Substitutions in a minibinder against Salmonella typhimurium inorganic pyrophosphatase

Target, inorganic pyrophosphatase: SLLNVPAGKELPEDIYVVIEIPANADPIKYEVDKESGALFVDRFMSTAMFYPCNYGYINHTLSLDGDPVDVLVPTPYPLQPGAVIRCRPVGVLKMTDESGEDAKLVAVPHTKLSKEYDHIKDVNDLPELLKAQITHFFEHYKDLEKGKWVKVDGWDNAEAAKAEIVASFERAAKK

Starting binder: DDDYRILYFRTDDGRIRGFTLRADGAIDDDDYRELRAYLQRELRAGRLDRRLDRAARIALRFRSKRDFVRALQRALRR

Co-folded model of the target and the binder:
């Protein structure tokens, strides 16, 4: 069951990401239901914008917005919803929306899964176009939704991403 | 489902090591040695909650890795 997926083998550097939305998929917001573990359609997005990257979460974490920590994972091919991928974090995009502070981590496939991402150690090693696409996506994907907005605050490095993983895990453990 | 458990331990350098306890007791040798060592360390330091403390004391009596995991999981169910 997706409910029993661990947060990782060794947080914060060796994590599991549960993928909800494939890279370059139609704008459908899939979400894993926390009670059943089933993949639900949360909504059809109003903007005709593809998600720029596989999008999912780290189980057993609690971000300040009340949901598990969100993670983007670049891969050579789109991942199926419900897939669990072993990753290591390399950066975090910080933003504010109508519900408060938010963060989207970026993690790459762990070296134990693939060596192809070993050269990406920190946020500045990520392709600049990819970072720009992620920024643009989150700044605009809610533009056609009444009362919703996003202000992107900027990118932060791997150490900040790792700190958020540990903090969010500890926050979930105390709940 | 109910028979799966995940145990987390903080490492000396601040990371969090996780171990999945399978219902059938299966575990690889490296994970077994690490899990056993973490349980012994935390037990000696008095850092385990009441349930895990009792479960560790029971499980550490077993020499087989499969019996160790099964005993640990069974004790945590109580």
């Amino acid at each position: 069951s997706l409910l029993n997926v661990p947060a990782g083998k060794e947080l914060p550097e060796d994590i599991y990401v549960v993928i909800e939305i494939p890279a370059n998929a139609d704008p459908i917001k899939y979400e894993v239901d926390k009670e059943s573990g089933a993949l639900f359609v949360d909504r059809f997005m109003s903007t005709a914008m593809f998600y720029p990257c596989n999008y999912g979460y780290i189980n057993h974490t609690l971000s300040l917005d009340g949901d598990p920590v969100d993670v983007l994972v670049p891969t050579p091919y789109p991942l199926q919803p419900g897939a669990v991928i072993r990753c290591r974090p390399v950066g975090v995009l910080k933003m504010t929306d109508e519900s408060g502070e938010d963060a989207k981590l970026v993690a790459v496939p762990h070296t134990k899964l693939s060596k192809e991402y070993d050269h990406i150690k920190d946020v500045n090693d990520l392709p600049e176009l990819l970072k720009a696409q992620i920024t643009h996506f989150f700044e605009h994907y809610k533009d056609l939704e009444k009362g919703k907005w996003v202000k992107v605050d900027g990118w932060d490095n791997a150490e900040a991403a790792k700190a958020e993983i540990v903090a969010s895990f500890e926050r979930a453990a105390k709940k | 489902d109910d028979d799966y458990r995940i145990l987390y331990f903080r490492t000396d350098d601040g990371r969090i090591r996780g171990f999945t306890l399978r219902a059938d007791g299966a575990i690889d040798d490296d994970d077994y040695r690490e899990l056993r060592a973490y349980l012994q360390r935390e037990l000696r330091a008095g850092r385990l909650d009441r349930r895990l403390d009792r479960a560790a004391r029971i499980a550490l009596r077993f020499r087989s890795k499969r019996d160790f995991v099964r005993a640990l999981q069974r004790a945590l169910r109580r």

All structures and binding effects were predicted from modelled interfaces rather than measured.

1. Binder Thr11, in strand 1, was changed to Ala and Arg15, in strand 2, to Trp. Neither had assignable contacts, because the starting binder could not be placed reliably on the target. Predicted binding dropped, and the starting binder remained the incumbent. The variant also lacked a dependable pose, leaving the loss unexplained.

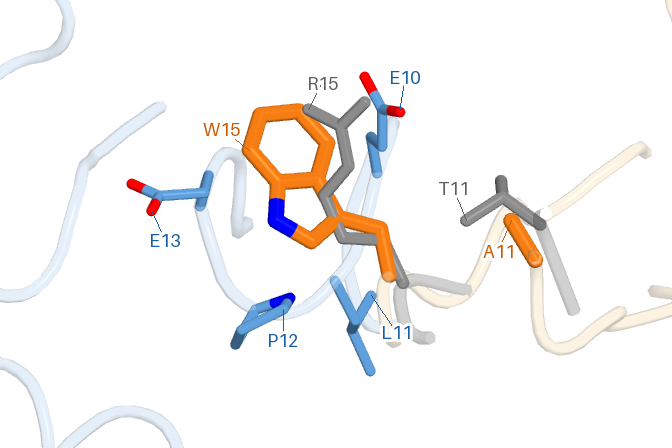
Arg15 to Trp and Thr11 to Ala, with old side chains gray, new ones orange, and target Glu10, Leu11, Pro12 and Glu13 blue. These views use one predicted model apiece and draw its polar contacts as dashes; a bond that most other predictions lack is treated as absent in the text.

2. Binder Thr20, in strand 2, was changed to Val and Tyr38, in helix 1, to Phe, again with no earlier contacts known. The pair made for a better predicted binder, which became the incumbent. A defined pose emerged, with Val20 against target Pro6 and Phe38 making no consistent contact. Replacing a hydroxyl with a methyl plausibly suited the nonpolar proline ring, although neither substitution was tested alone.

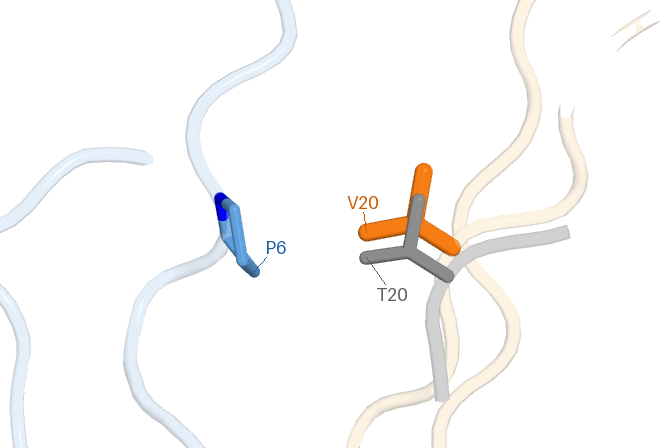
Thr20 to Val, with target Pro6.

3. Binder Ile6 was changed to Asn and Arg17 to Glu. Ile6, in strand 1, had rested against target Asn4, Pro6 and His60. Arg17, in strand 2, had touched target Lys9 and Glu10, hydrogen-bonding to the lysine's backbone despite their like charges. Predicted affinity went down sharply, and no reliable pose remained. Asn may have weakened nonpolar packing, while Glu may have been repelled by target Glu10.

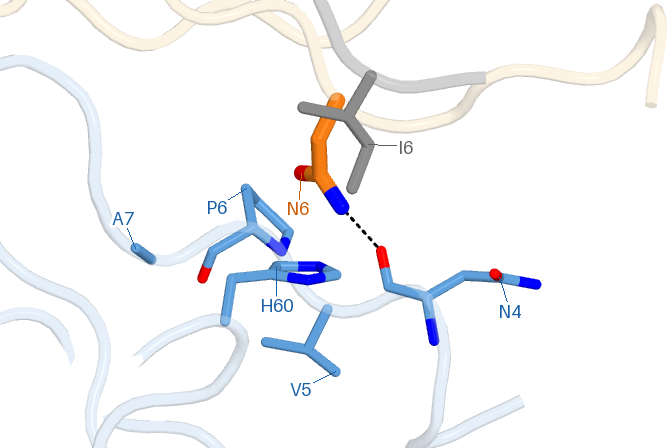
Ile6 to Asn, with target Asn4, Pro6 and His60.

4. Binder Ile6, on that same patch, was changed to Ala, and Arg15, which had formed salt bridges with target Glu10 and Glu13, to Asn. Predicted binding was about on par with that of the incumbent, which was retained. Ala6 only grazed target Pro6, while Asn15 hydrogen-bonded to both glutamates and touched target Pro12. Binder Tyr8 gained contact with target Ala7, and binder Asp13 approached the like-charged target Glu10. The new hydrogen bonds and packing may have offset the losses.

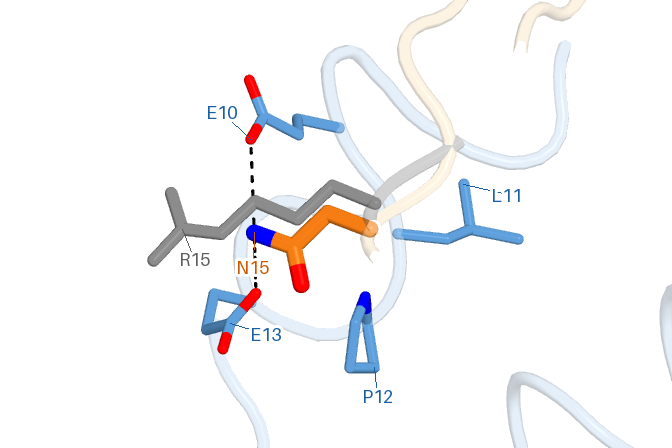
Arg15 to Asn, with target Glu10, Pro12 and Glu13.

5. Binder Gly18, whose strand 2 backbone hydrogen-bonded to that of target Lys9, was changed to Ala. Predicted binding rose, and Ala18 was carried forward. The backbone bond persisted, binder Tyr8 gained packing and a hydrogen bond with target His60, and binder Ile16 met target Leu11. Binder Arg15 and Val20 lost their respective contacts with target Glu13 and Pro6. Alanine, being less flexible than glycine, probably steadied the pairing strand.

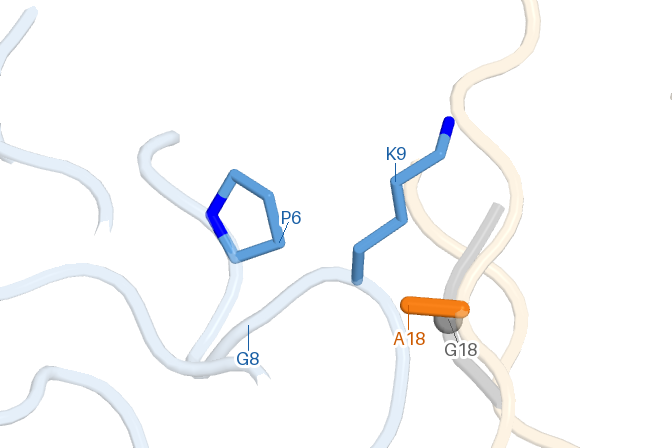
Gly18 to Ala, with target Pro6, Gly8 and Lys9.

6. Binder Ile16 was changed to Gln and Asp31 to Tyr. Ile16 had shared a backbone hydrogen bond with target Leu11 and lain against both it and target Phe169, whereas Asp31, in helix 1, had only brushed target Lys9. The result was a far worse predicted binder, without a settled pose. Loss of hydrophobic packing seemed likely, but this design did not separate the substitutions.

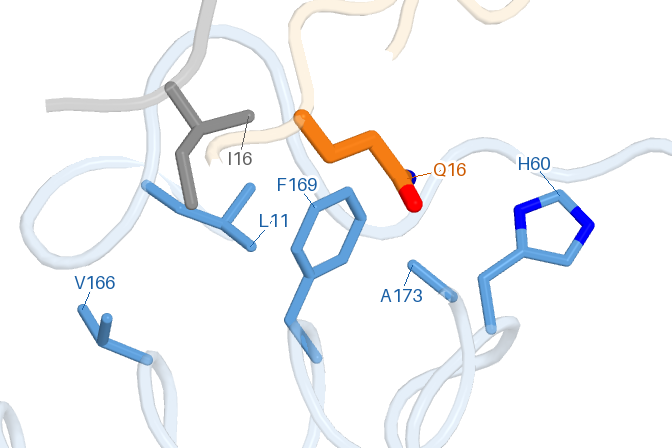
Ile16 to Gln, overlaid on the earlier pose, with target Leu11, Val166 and Phe169.

7. Binder Leu52 was changed to Ala and Arg54 to Leu, both in helix 2 and without persistent target contacts. Predicted affinity went up, and this design became the incumbent. Neither new residue engaged the target. Elsewhere, binder Arg17 gained a salt bridge with target Glu10, binder Asp1 reached target Ser1 and Asn4, and binder Tyr8 lost its packing against target His60. The benefit was presumably indirect, perhaps arising through the binder's fold.

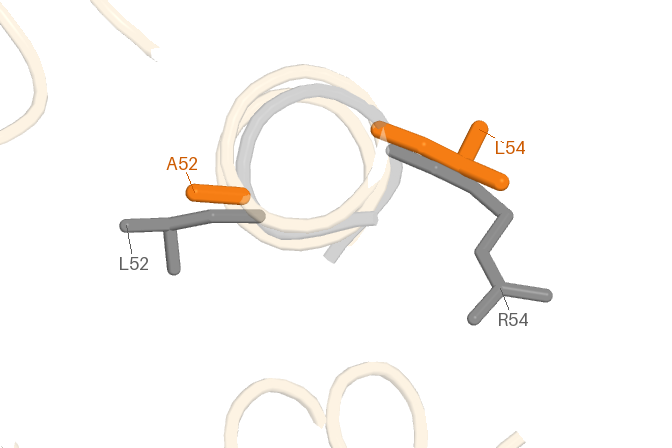
Leu52 to Ala and Arg54 to Leu, with the earlier binder overlaid on the variant's pose and no target residue nearby.

8. Binder Arg10, in strand 1 and salt-bridged to target Glu170, was changed to Gln. Predicted binding roughly matched that of the incumbent, so Arg10 stayed. Gln10 hydrogen-bonded to the same glutamate, suggesting that a neutral donor could serve this helical site about as well as a positive charge.

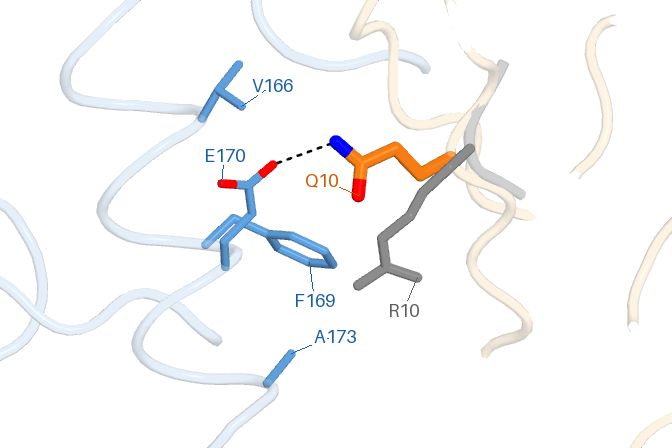
Arg10 to Gln, with target Val166, Phe169, Glu170 and Ala173.

9. Binder Ile6, which lay against target Asn4 and Pro6, was changed to Met, and Ala18, backbone-paired with target Lys9, to Asp. Predicted binding dropped steeply, and the binder's placement became uncertain. Aspartate is a poor strand former and may have disrupted the pairing despite the nearby lysine, although the flexible methionine could also have contributed.

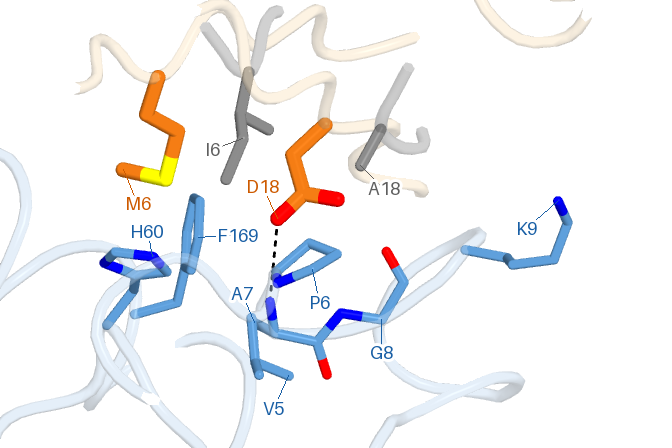
Ala18 to Asp and Ile6 to Met, with target Pro6, Gly8, Lys9 and His60.

10. Binder Tyr8 was changed to Glu and Glu34 to Ala. Tyr8, in strand 1, had hydrogen-bonded to the target's His60 and Ala7 backbone while touching its Phe169. Glu34, in helix 1, had formed a salt bridge with target Lys9. The pair made for a much worse predicted binder with no dependable pose. Losing the aromatic ring, the salt bridge or both could have been responsible.

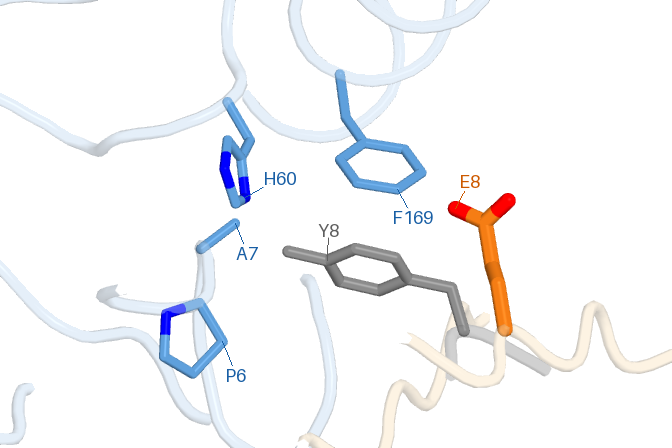
Tyr8 to Glu, overlaid on the earlier pose, with target Ala7, His60 and Phe169.

11. Binder Ile16, still against target Leu11 and Phe169, was changed to Gln, this time alone. Predicted affinity went down sharply, and the defined pose was lost. This substitution could therefore have sufficed for the loss in design 6. Glutamine can make the same backbone bond, so the likely problem was its polar amide among hydrophobic side chains.

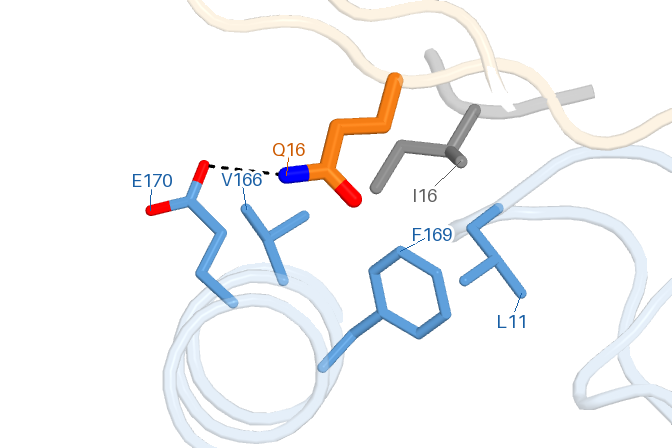
Ile16 to Gln, with target Leu11, Val166, Phe169 and Glu170.

12. Binder Ile6, touching target Asn4 and Pro6, was changed to Ala, and Tyr8, hydrogen-bonded to target Ala7 and His60, to Phe. Predicted binding was far worse than that of the incumbent, and no reliable pose emerged. Because Ala6 had been tolerated in design 4, suspicion fell on the missing tyrosine hydroxyl, though the two backgrounds differed.

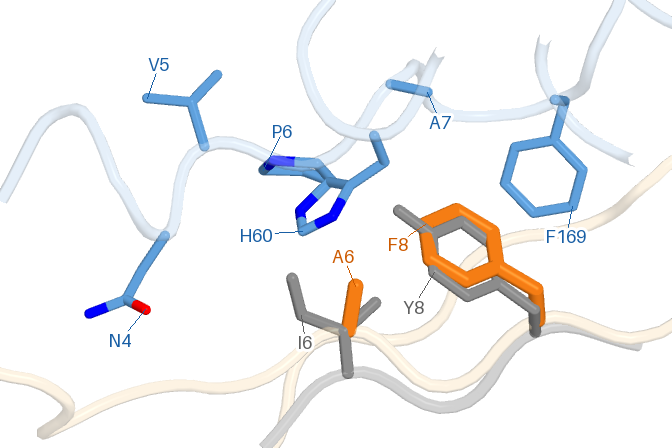
Tyr8 to Phe and Ile6 to Ala, with target Pro6, Ala7, His60 and Phe169.

13. Binder Asp1 was changed to Ser and Tyr8 to Met. Asp1, in a loop, had touched target Ser1 and made a backbone hydrogen bond with target Asn4, while Tyr8 had linked target Ala7, His60 and Phe169. Predicted binding dropped greatly, leaving no assignable contacts. Methionine lacks both ring and hydroxyl, which plausibly explained the loss, although an effect at binder position 1 was not excluded.

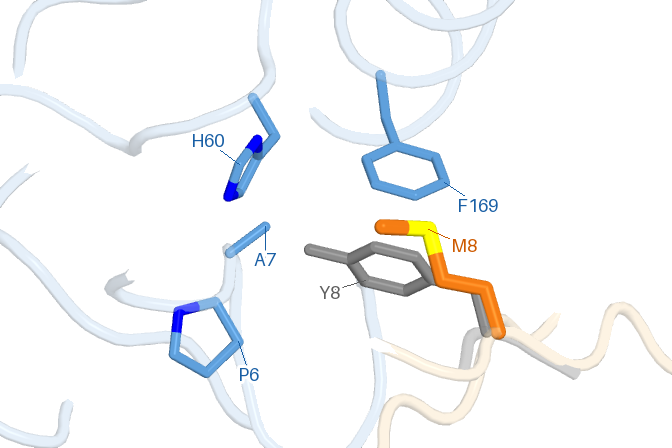
Tyr8 to Met, with target Pro6, Ala7, His60 and Phe169.

14. Binder Arg10 was changed to Met and Arg17 to Trp. They had formed salt bridges with target Glu170 and Glu10, respectively. The substitutions made for a worse predicted binder. Each new side chain still lay against the corresponding glutamate, suggesting that packing preserved the pose but could not fully replace the polar interactions.

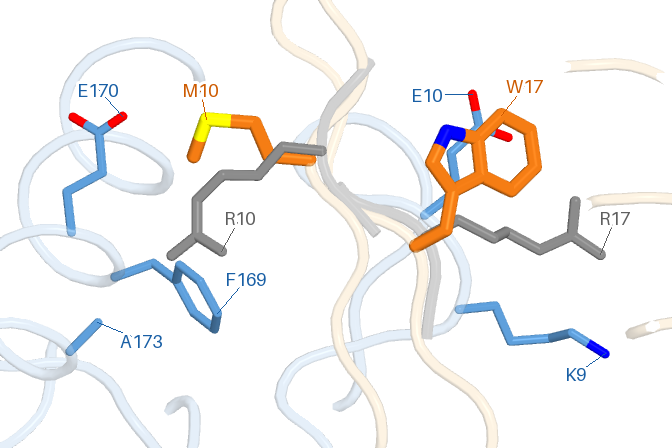
Arg17 to Trp and Arg10 to Met, with target Lys9, Glu10 and Glu170.

15. Binder Arg5, in strand 1, was changed to Gln and Leu60, in helix 2, to Arg. Neither had touched the target consistently. Predicted affinity went up, and both substitutions were kept. The new residues also stayed off the interface, while binder Tyr8 gained contact with target Pro6 and binder Asp1 left target Ser1. These small shifts did not clearly explain the gain.

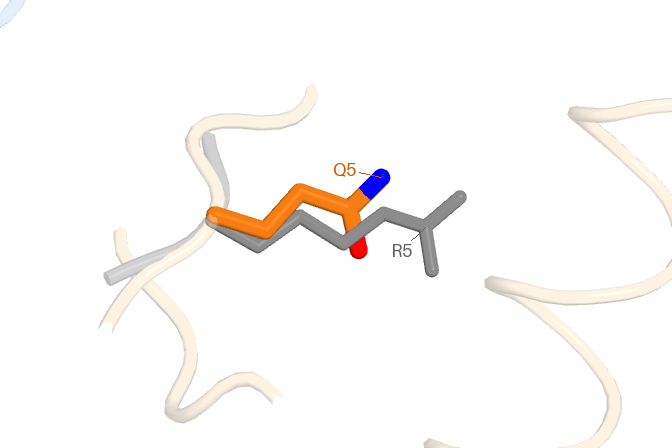
Arg5 to Gln, with no target residue close enough to draw.

16. Binder Arg15 was changed to Lys and Arg17 to Gln. Both had formed salt bridges with target Glu10, and Arg17 had also touched target Lys9. Predicted binding was much worse than that of the incumbent. Both replacements touched target Glu10, but neither formed a salt bridge, despite lysine's charge. Leaving this glutamate without a polar partner was the likely cost.

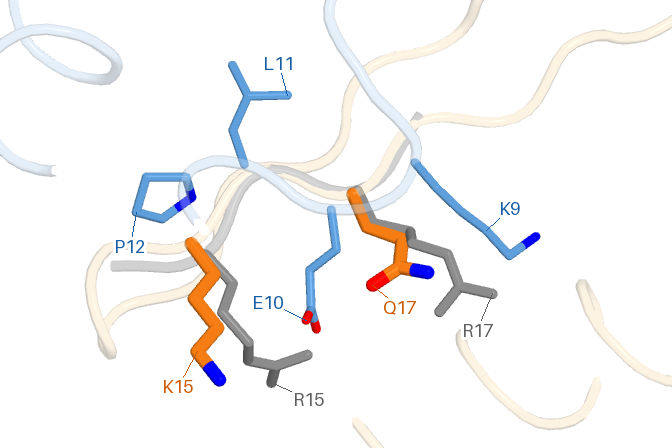
Arg17 to Gln and Arg15 to Lys, with target Lys9, Glu10 and Pro12.

17. Binder Asp1, with its backbone hydrogen bond to target Asn4, was changed to Gln, and Ile16, against target Leu11 and Phe169, to Glu. Predicted binding dropped steeply, and the pose became uncertain. In line with design 11, a carboxylate probably suited this hydrophobic patch poorly, though it was not tested alone.

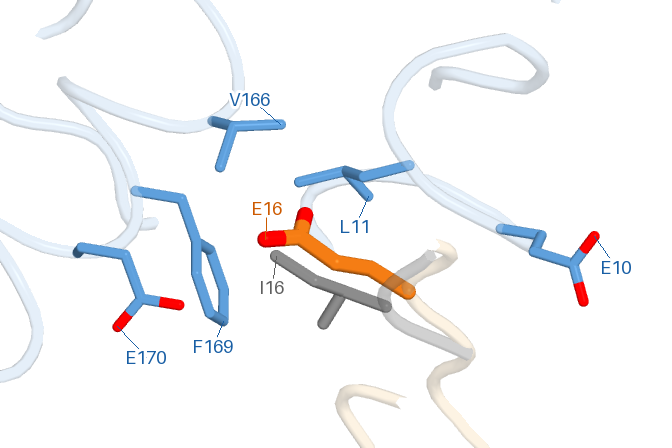
Ile16 to Glu, overlaid on the earlier pose, with target Glu10, Leu11 and Phe169.

18. Binder Arg10, salt-bridged to target Glu170, was changed to Asn, and Arg15, salt-bridged to target Glu10, to Glu. The pair made for a far worse predicted binder that could not be placed reliably. Each position had tolerated a neutral amide, so repulsion between binder Glu15 and the target's Glu10 and Glu13 seemed the likelier cause. Binder Asn10 may also have been too short to reach its partner.

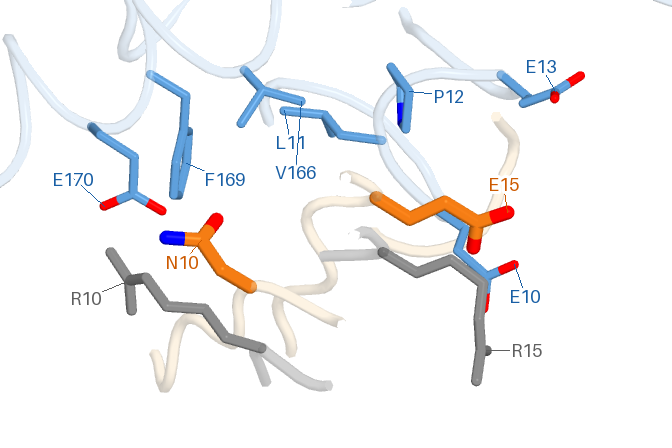
Arg10 to Asn and Arg15 to Glu, overlaid on the earlier pose, with target Glu10, Glu13 and Glu170.

The best overall was design 15, which had a confidently modelled interface and far better predicted binding than the starting binder. It carried Arg5 to Gln, Gly18 to Ala, Thr20 to Val, Tyr38 to Phe, Leu52 to Ala, Arg54 to Leu and Leu60 to Arg.

Final binder: DDDYQILYFRTDDGRIRAFVLRADGAIDDDDYRELRAFLQRELRAGRLDRRADLAARIARRFRSKRDFVRALQRALRR

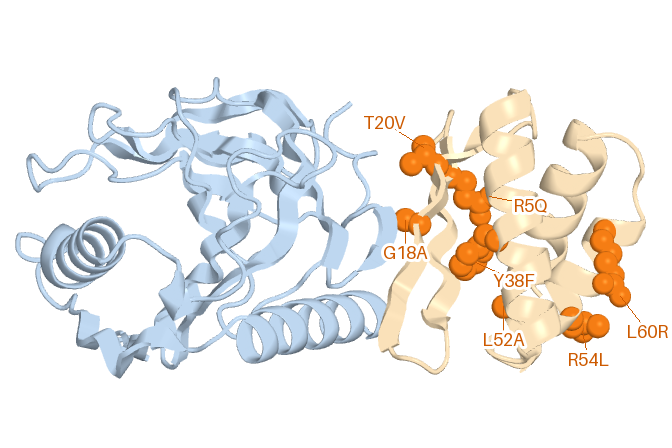
The final complex, with the target pale blue, the binder pale orange and side chains differing from the start as orange spheres.

The predictions favored a binder strand paired through the backbones of Ile16 and Ala18 with target Leu11 and Lys9. Binder position 16 called for a hydrophobic side chain against target Leu11 and Phe169, and position 18 for alanine over glycine. Tyrosine was preferred at binder position 8, packing against target Pro6 and Phe169 and hydrogen-bonding to target Ala7 and His60. Binder Ile6 and Val20 added nonpolar contact with target Pro6.

Around this core, the favored design set binder Arg15 and Arg17 against target Glu10, binder Arg10 against target Glu170, and binder Glu34 against target Lys9. Neutral Gln10 or Asn15 was tolerated in the binder, and some substitutions away from the interface improved predicted binding. The predictions disfavored polar residues at binder position 16. On the evidence of paired substitutions only, they also argued against replacing binder Tyr8 or Arg17 and against acidic residues at positions 15 to 18.